Side-chain edits in a minibinder for a Cohaesibacter cyclic nucleotide-binding protein

The target was a cyclic nucleotide-binding domain-containing protein from Cohaesibacter, possibly a single domain of it. The site was mainly helical, with exposed hydrophobic side chains bordered by charged ones. All structures and binding effects were computed, not measured.

Target sequence: MSLTSDIDLLRRVPFFSEFNEDQLRLLAFGAESRTYRAKQVIFRQGDLADSGFVIAQGQIRMTISENGLDTQSQILGVGSLVGEMALLAETRRSAMATAIEDVKVVQVRRILFRRVMDEYPDLAATMHSRLVKRLDAMVHDLEGIRSRLDDNRATPMSLEEVADFIGRGE

Starting binder, 65 residues in three helices: DDILAILESSDENNKIEFAKFLLKFFKHFPDRGGDPSPEFEKRIDKVAELVKFIERFRRRLKRRR

Predicted structure:
């Protein structure tokens, strides 16, 4: 794919909304084009992740599985960034990504993203600030989950369930 | 099973995974002003505590299924 089309694609991704033309050009220049055929797995849940993927053509299905059963499914199309957390830190894929049809992606590796952040400290500060705001919101969200779990611990559990909970440790 | 429904909701799973990501991110990219403030450190510790609590509870209950 051409550099110009990759820059235009990246500009439309909300994750990169704070990037200027030079920063997008640097990303696009270092990024890798890849294609996947229908039903091809792009990455699996639990895989170590080193990159994010911007969908240039086609659609990707994101699936979360628990105990061998799919519990969540979402379809993402052109202009979506898949796996953005891998750009910011070493992480594992939280879901599986599968091509629904023939798909073209622009792959952005974490080392490339970090080089852009190192080159442009003001941009890095902006991105860091956005994640600090998410951290504050996360404390609130997790407190809500704990509160609901505490409320449901007041709901009677069977003696068998209590024994299993206590006896397993951790 | 209200507890299992809470722990298995897609929204709650996404929040837990994002929280674990944020903990890893801030371990490698601390506050841009240098060492993090005591208040920032307390927020990190609180998130870590909450994630540990919820994950431990979630693992124990899943083994009942």
């Amino acid at each position: 794919m051409s550099l110009t089309s990759d820059i235009d694609l990246l500009r439309r991704v909300p994750f990169f909304s704070e990037f200027n033309e030079d920063q997008l050009r640097l990303l696009a220049f270092g990024a890798e084009s890849r294609t996947y055929r229908a039903k091809q797995v792009i990455f699996r849940q639990g895989d170590l992740a080193d990159s994010g993927f911007v969908i240039a053509q086609g659609q990707i299905r994101m699936t979360i599985s628990e105990n061998g059963l799919d519990t969540q499914s979402q379809i993402l199309g052109v202009g979506s960034l898949v796996g953005e957390m891998a750009l910011l830190a070493e992480t594992r894929r939280s879901a599986m990504a599968t091509a629904i049809e023939d798909v073209k992606v622009v792959q952005v590796r974490r080392i490339l993203f970090r080089r852009v952040m190192d080159e442009y400290p003001d941009l890095a500060a902006t991105m860091h600030s956005r994640l600090v705001k998410r951290l504050d919101a996360m404390v609130h969200d997790l407190e809500g989950i704990r509160s609901r779990l505490d409320d449901n611990r007041a709901t009677p559990m069977s003696l068998e369930e209590v024994a299993d909970f206590i006896g397993r440790g951790e | 099973d209200d507890i299992l429904a809470i722990l298995e909701s897609s929204d709650e799973n996404n929040k837990i995974e994002f929280a674990k990501f944020l903990l890893k991110f801030f371990k490698h990219f601390p506050d841009r002003g240098g060492d993090p403030s005591p208040e920032f450190e307390k927020r990190i510790d609180k998130v870590a505590e909450l994630v540990k609590f919820i994950e431990r509870f979630r693992r124990r209950l899943k083994r009942r299924r």

Each step modified the parent, the best design up to that point, and was compared with it. Edited residues belong to the binder, and the residues they contact belong to the target.

1. I16→Y and F18→V altered the second helix, where I16 grazed L142 and I145, and F18 lay against M85, R134 and M138. Predicted affinity decreased sharply, and the parent was kept. No reliable pose emerged, so contacts could not explain the loss or assign it to either edit.

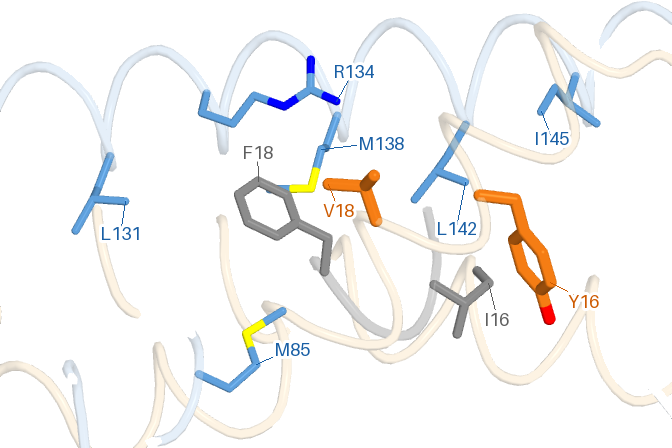
F18→V and I16→Y near target M85, R134, M138 and I145, with old side chains gray, new ones orange and target residues blue. Each close-up shows one of several predicted models, with close polar atoms joined by dashes; the text goes by what most predictions agree on, which may be fewer bonds.

2. E17→Y replaced a residue with no stable contact, while F18→E removed the ring lying against M85, R134 and M138. The variant far outperformed the parent in silico and succeeded it. In a shifted pose, Y17 hydrogen-bonded to E84 and packed against E84 and M85, and E18 formed a salt bridge with R134. Binder F21 also gained F15 and E84. The pair probably matched the local charges better, withdrawing an acid from near E84 and offering one to R134.

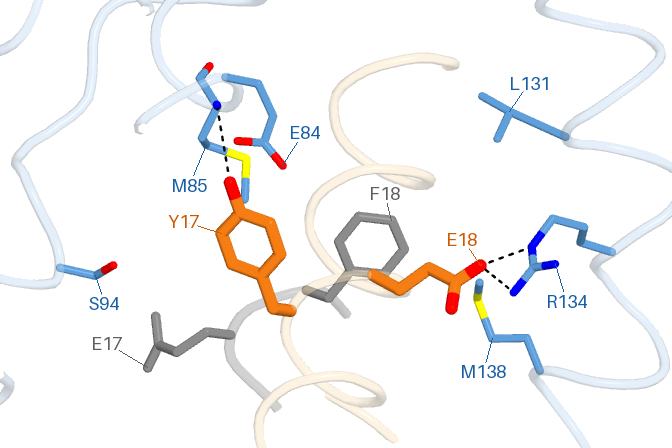
E17→Y and F18→E with target E84, M85, R134 and M138.

3. E8→A changed a residue without a lasting partner, and H28→Y enlarged a ring resting on A89. Predicted affinity was essentially unchanged, so neither edit was retained. A8 brushed Q72, while Y28 kept A89 and hydrogen-bonded to R114 through its backbone, apparently with little net benefit.

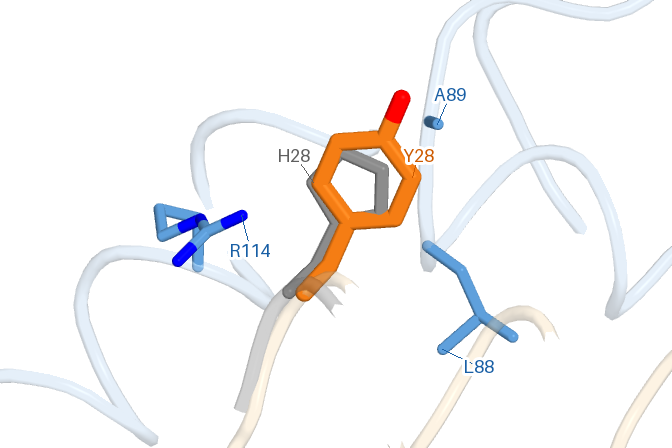
H28→Y beside target L88, A89 and R114.

4. F21→Q and F26→Y made two phenylalanine positions more polar. F21 had contacted F15, E84, M85 and L88, and F26 had contacted H128, L131 and V132. Predicted affinity was much lower. The binder moved, leaving Q21 just brushing T91 and R92, and Y26 without a stable partner. Polar groups probably suited these largely hydrophobic patches poorly, although the edits were not separated.

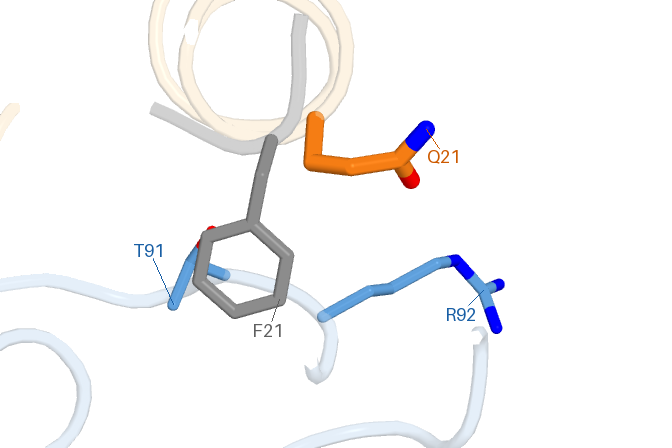
F21→Q near target T91 and R92, with the old binder superposed on the new pose.

5. F29→P removed a loop ring seated against L88, F113, R114 and M117, and F57→R replaced a third-helix ring touching L149 and R153. This variant underperformed badly in silico. The pose shifted, P29 held no contact, R57 kept only L149, and binder Y17 lost E84. Proline probably could not fill the phenylalanine's place, and it may also have constrained the loop.

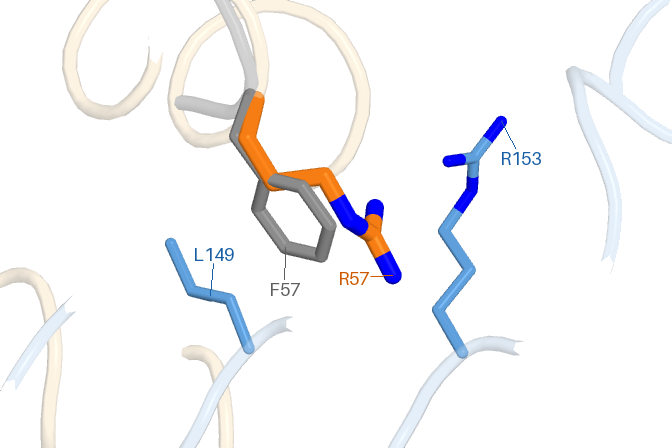
F57→R near target L149 and R153, with the old binder overlaid on the new pose.

6. I16→T and P30→I affected residues that only grazed I145 and H128, respectively. Predicted affinity fell steeply, and no dependable pose was found. Such marginal contacts did not explain the loss; either residue may have supported the binder's own fold.

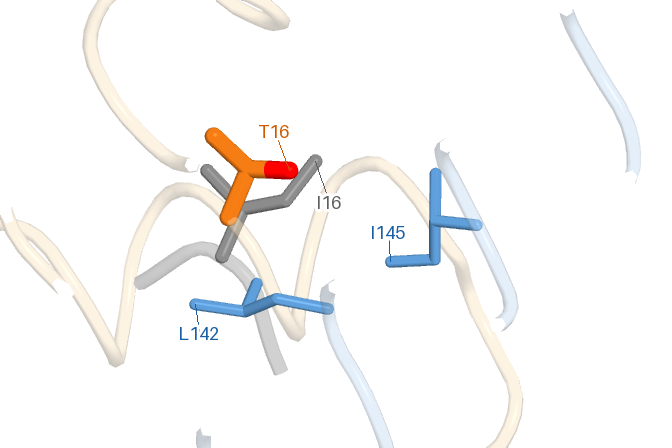
I16→T near target L142 and I145, with the variant placed in the parent's pose.

7. E8→D shortened one side chain and R32→Q neutralized another, neither of which had a persistent contact. The variant performed about as well as the parent in silico and was not adopted. The pose shifted somewhat, but D8 and Q32 also stayed free of the target, which probably explained the tolerance.

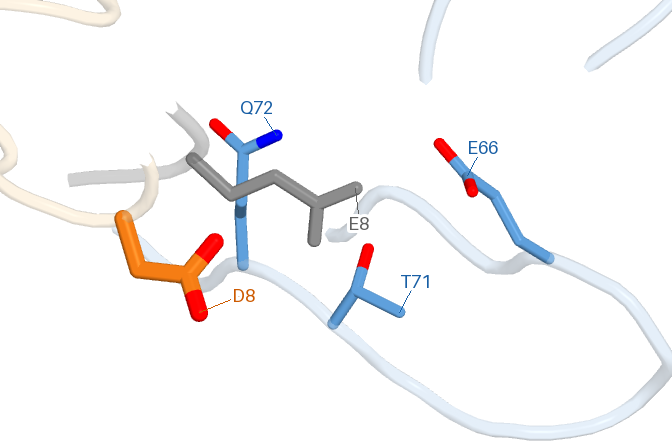
E8→D with target E66, T71 and Q72.

8. E8→D, again at a position without a partner, accompanied F29→N, which removed the ring from L88, F113, R114 and M117. Predicted affinity decreased. In the altered pose, N29 made only a backbone hydrogen bond to H128, and binder Y17 left E84. Since E8→D had been tolerated in step 7, losing the hydrophobic packing of F29 was the likelier cause.

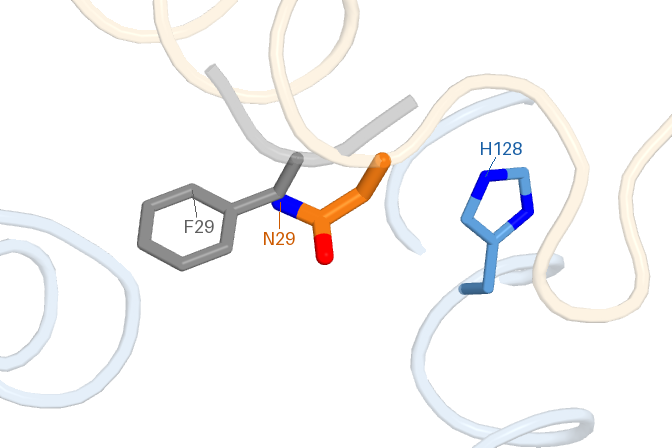
F29→N near target H128, with the old binder superposed on the new pose.

9. K15→R changed a residue lying against D141, and F25→L reduced one surrounded by L88, M117, M127, H128 and L131. The variant strongly underperformed in silico, without a trustworthy pose. Leucine may have underfilled the space occupied by the ring, but an effect of R15 could not be excluded.

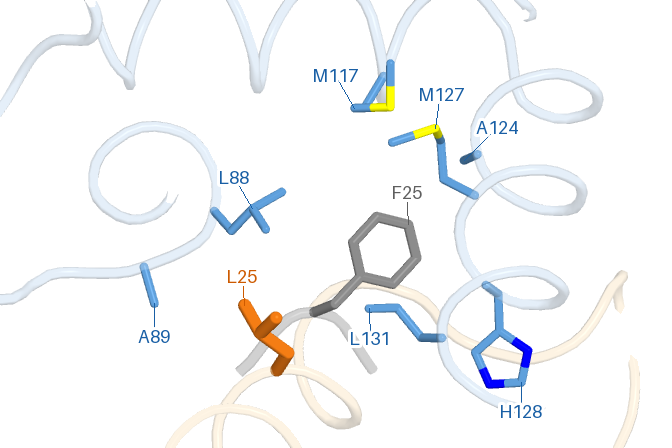
F25→L among target L88, M117, M127, H128 and L131.

10. F29→W enlarged the ring contacting L88, F113, R114 and M117, while D31→S shortened a residue touching H128. Predicted affinity was lower than the parent's. As the pose shifted, W29 reached only H128, S31 lost contact, and binder Y17 again left E84. Tryptophan was perhaps too bulky for the recess that held phenylalanine, though the loss of D31 may have contributed.

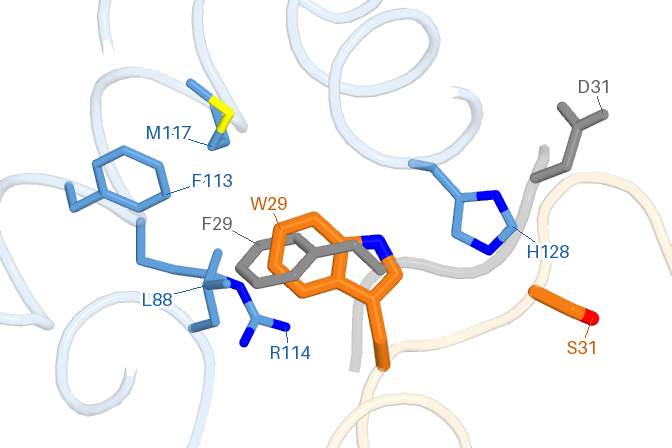
F29→W and D31→S with target L88, F113, R114, M117 and H128.

11. D1→E lengthened the unengaged N-terminal residue, and F53→L replaced a ring resting on R146. Predicted affinity barely moved, and the parent remained. E1 stayed free, while L53 kept R146 and also reached F165, suggesting that an aliphatic side chain sufficed there.

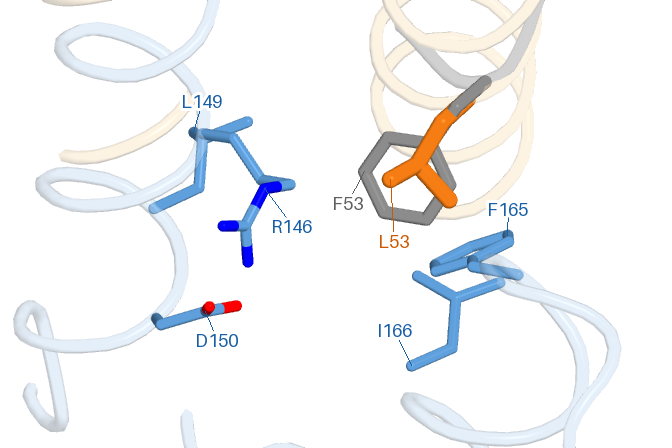
F53→L near target R146, L149 and F165.

12. E12→W removed a glutamate that packed against I145 and formed a salt bridge with R148; P30→N changed the proline skimming H128. The variant underperformed in silico. W12 lay against L142 and I145 in a shifted pose, N30 had no partner, and binder Y17 lost E84. The added packing may not have repaid the lost charge pair, or the loop may have needed its proline.

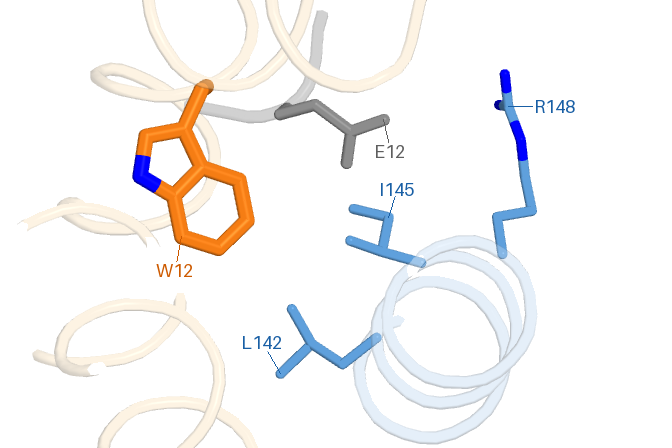
E12→W beside target L142, I145 and R148.

13. Y17→Q and E18→L replaced the tyrosine engaging E84 and M85 and the glutamate paired with R134. Predicted affinity decreased substantially. The pose changed, Q17 found no partner, and L18 packed against R134 and M138 without a salt bridge. Binder F21 also lost F15 and E84. Much of the gain from step 2 was thus probably undone.

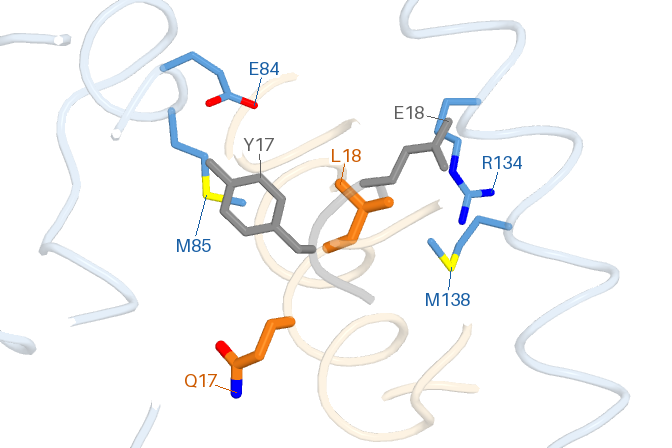
Y17→Q and E18→L with target E84, M85, R134 and M138.

14. F26→W enlarged the ring against H128, L131 and V132, and R32→K changed a residue lacking stable contacts. Predicted affinity was lower. W26 retained H128 and L131 but lost V132, while K32 brushed D118. Position 32 had tolerated glutamine, so a poorer fit of the larger ring seemed the likelier reason.

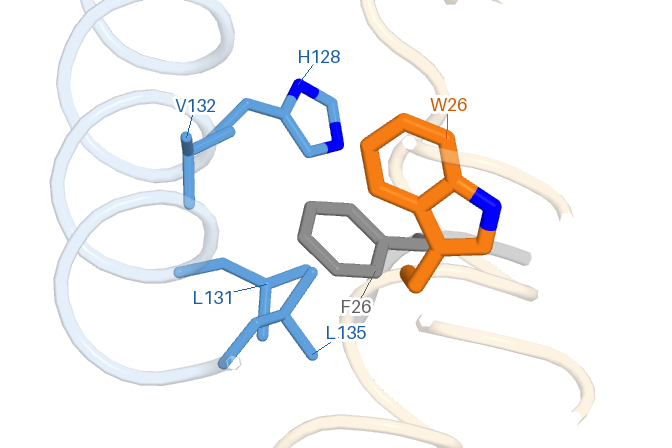
F26→W against target H128, L131, V132 and L135.

15. E8→D, at the unengaged first-helix position, was combined with Y17→E, which removed the hydrogen bond to E84 and the packing against E84 and M85. The variant underperformed by a wide margin in silico. E17 only grazed M85 and S94, and binder K24 and F25 lost contacts. With E8→D previously tolerated, this implicated the lost tyrosine, and perhaps repulsion from E84. E18 was still present, so it apparently could not sustain the step 2 gain alone.

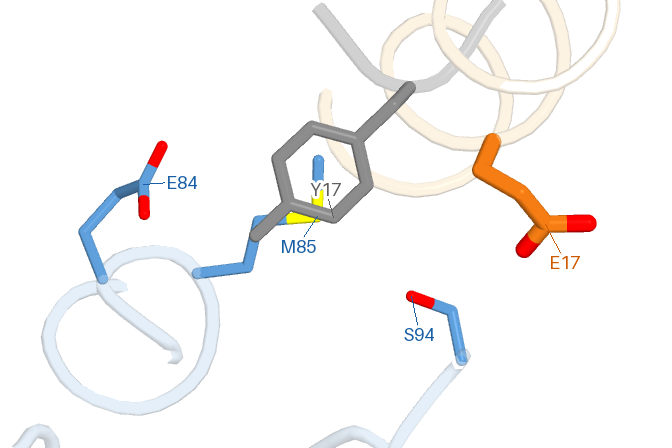
Y17→E near target E84, M85 and S94.

16. E8→Y put a ring where there had been no stable contact, and F57→R replaced the ring touching L149 and R153. Predicted affinity increased, and both edits were retained. In a shifted pose, Y8 brushed Q72, while R57 lay against L149 and R153 despite sharing the latter's charge. These contacts did not explain the gain, and neither edit was isolated. The result did suggest that F29→P drove the loss in step 5.

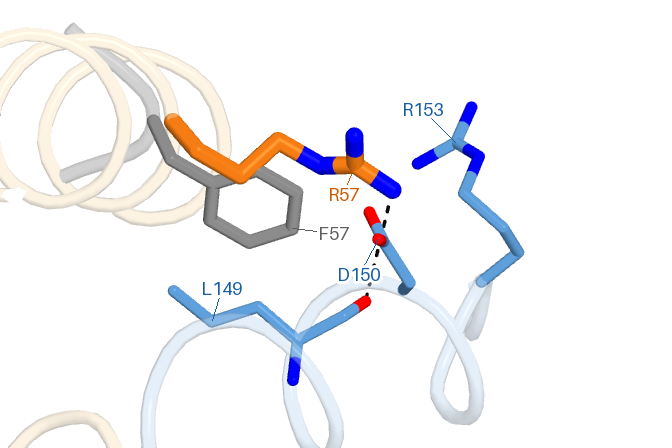
F57→R with target L149, D150 and R153.

The step 16 variant was the best overall. It carried E8→Y, E17→Y, F18→E and F57→R, had a confidently modelled interface, and far outperformed the starting design in silico.

Final binder: DDILAILYSSDENNKIYEAKFLLKFFKHFPDRGGDPSPEFEKRIDKVAELVKFIERRRRRLKRRR

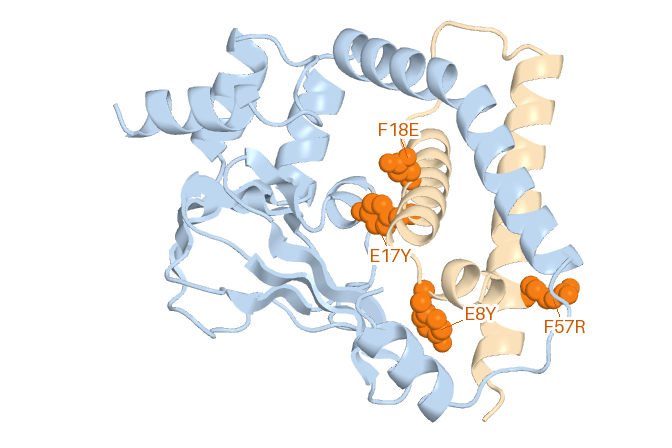
The final complex, with the target pale blue, the binder pale orange and side chains differing from the start as orange spheres.

The predictions favored a phenylalanine-rich core, although paired edits limited conclusions about single positions. Binder F21, F25, F26 and F29 covered the surface formed by target M85, L88, F113, M117, H128, L131 and V132, and every variant that made one of them smaller, larger or more polar underperformed in silico. Binder L22, F40, L50 and I54, all untested, extended the packing along target L135, L142 and I145.

Around this core, the predictions favored binder Y17, offering a ring and a hydrogen-bond donor to target E84 and M85, and glutamates at binder positions 18 and 12, facing target R134 and R148. They argued against glutamate or glutamine at position 17 and, less directly, against replacing binder I16 or P30 despite their slight contacts. Binder positions 1, 8, 28, 32, 53 and 57 appeared to tolerate change, with Y8 and R57 favored as a pair.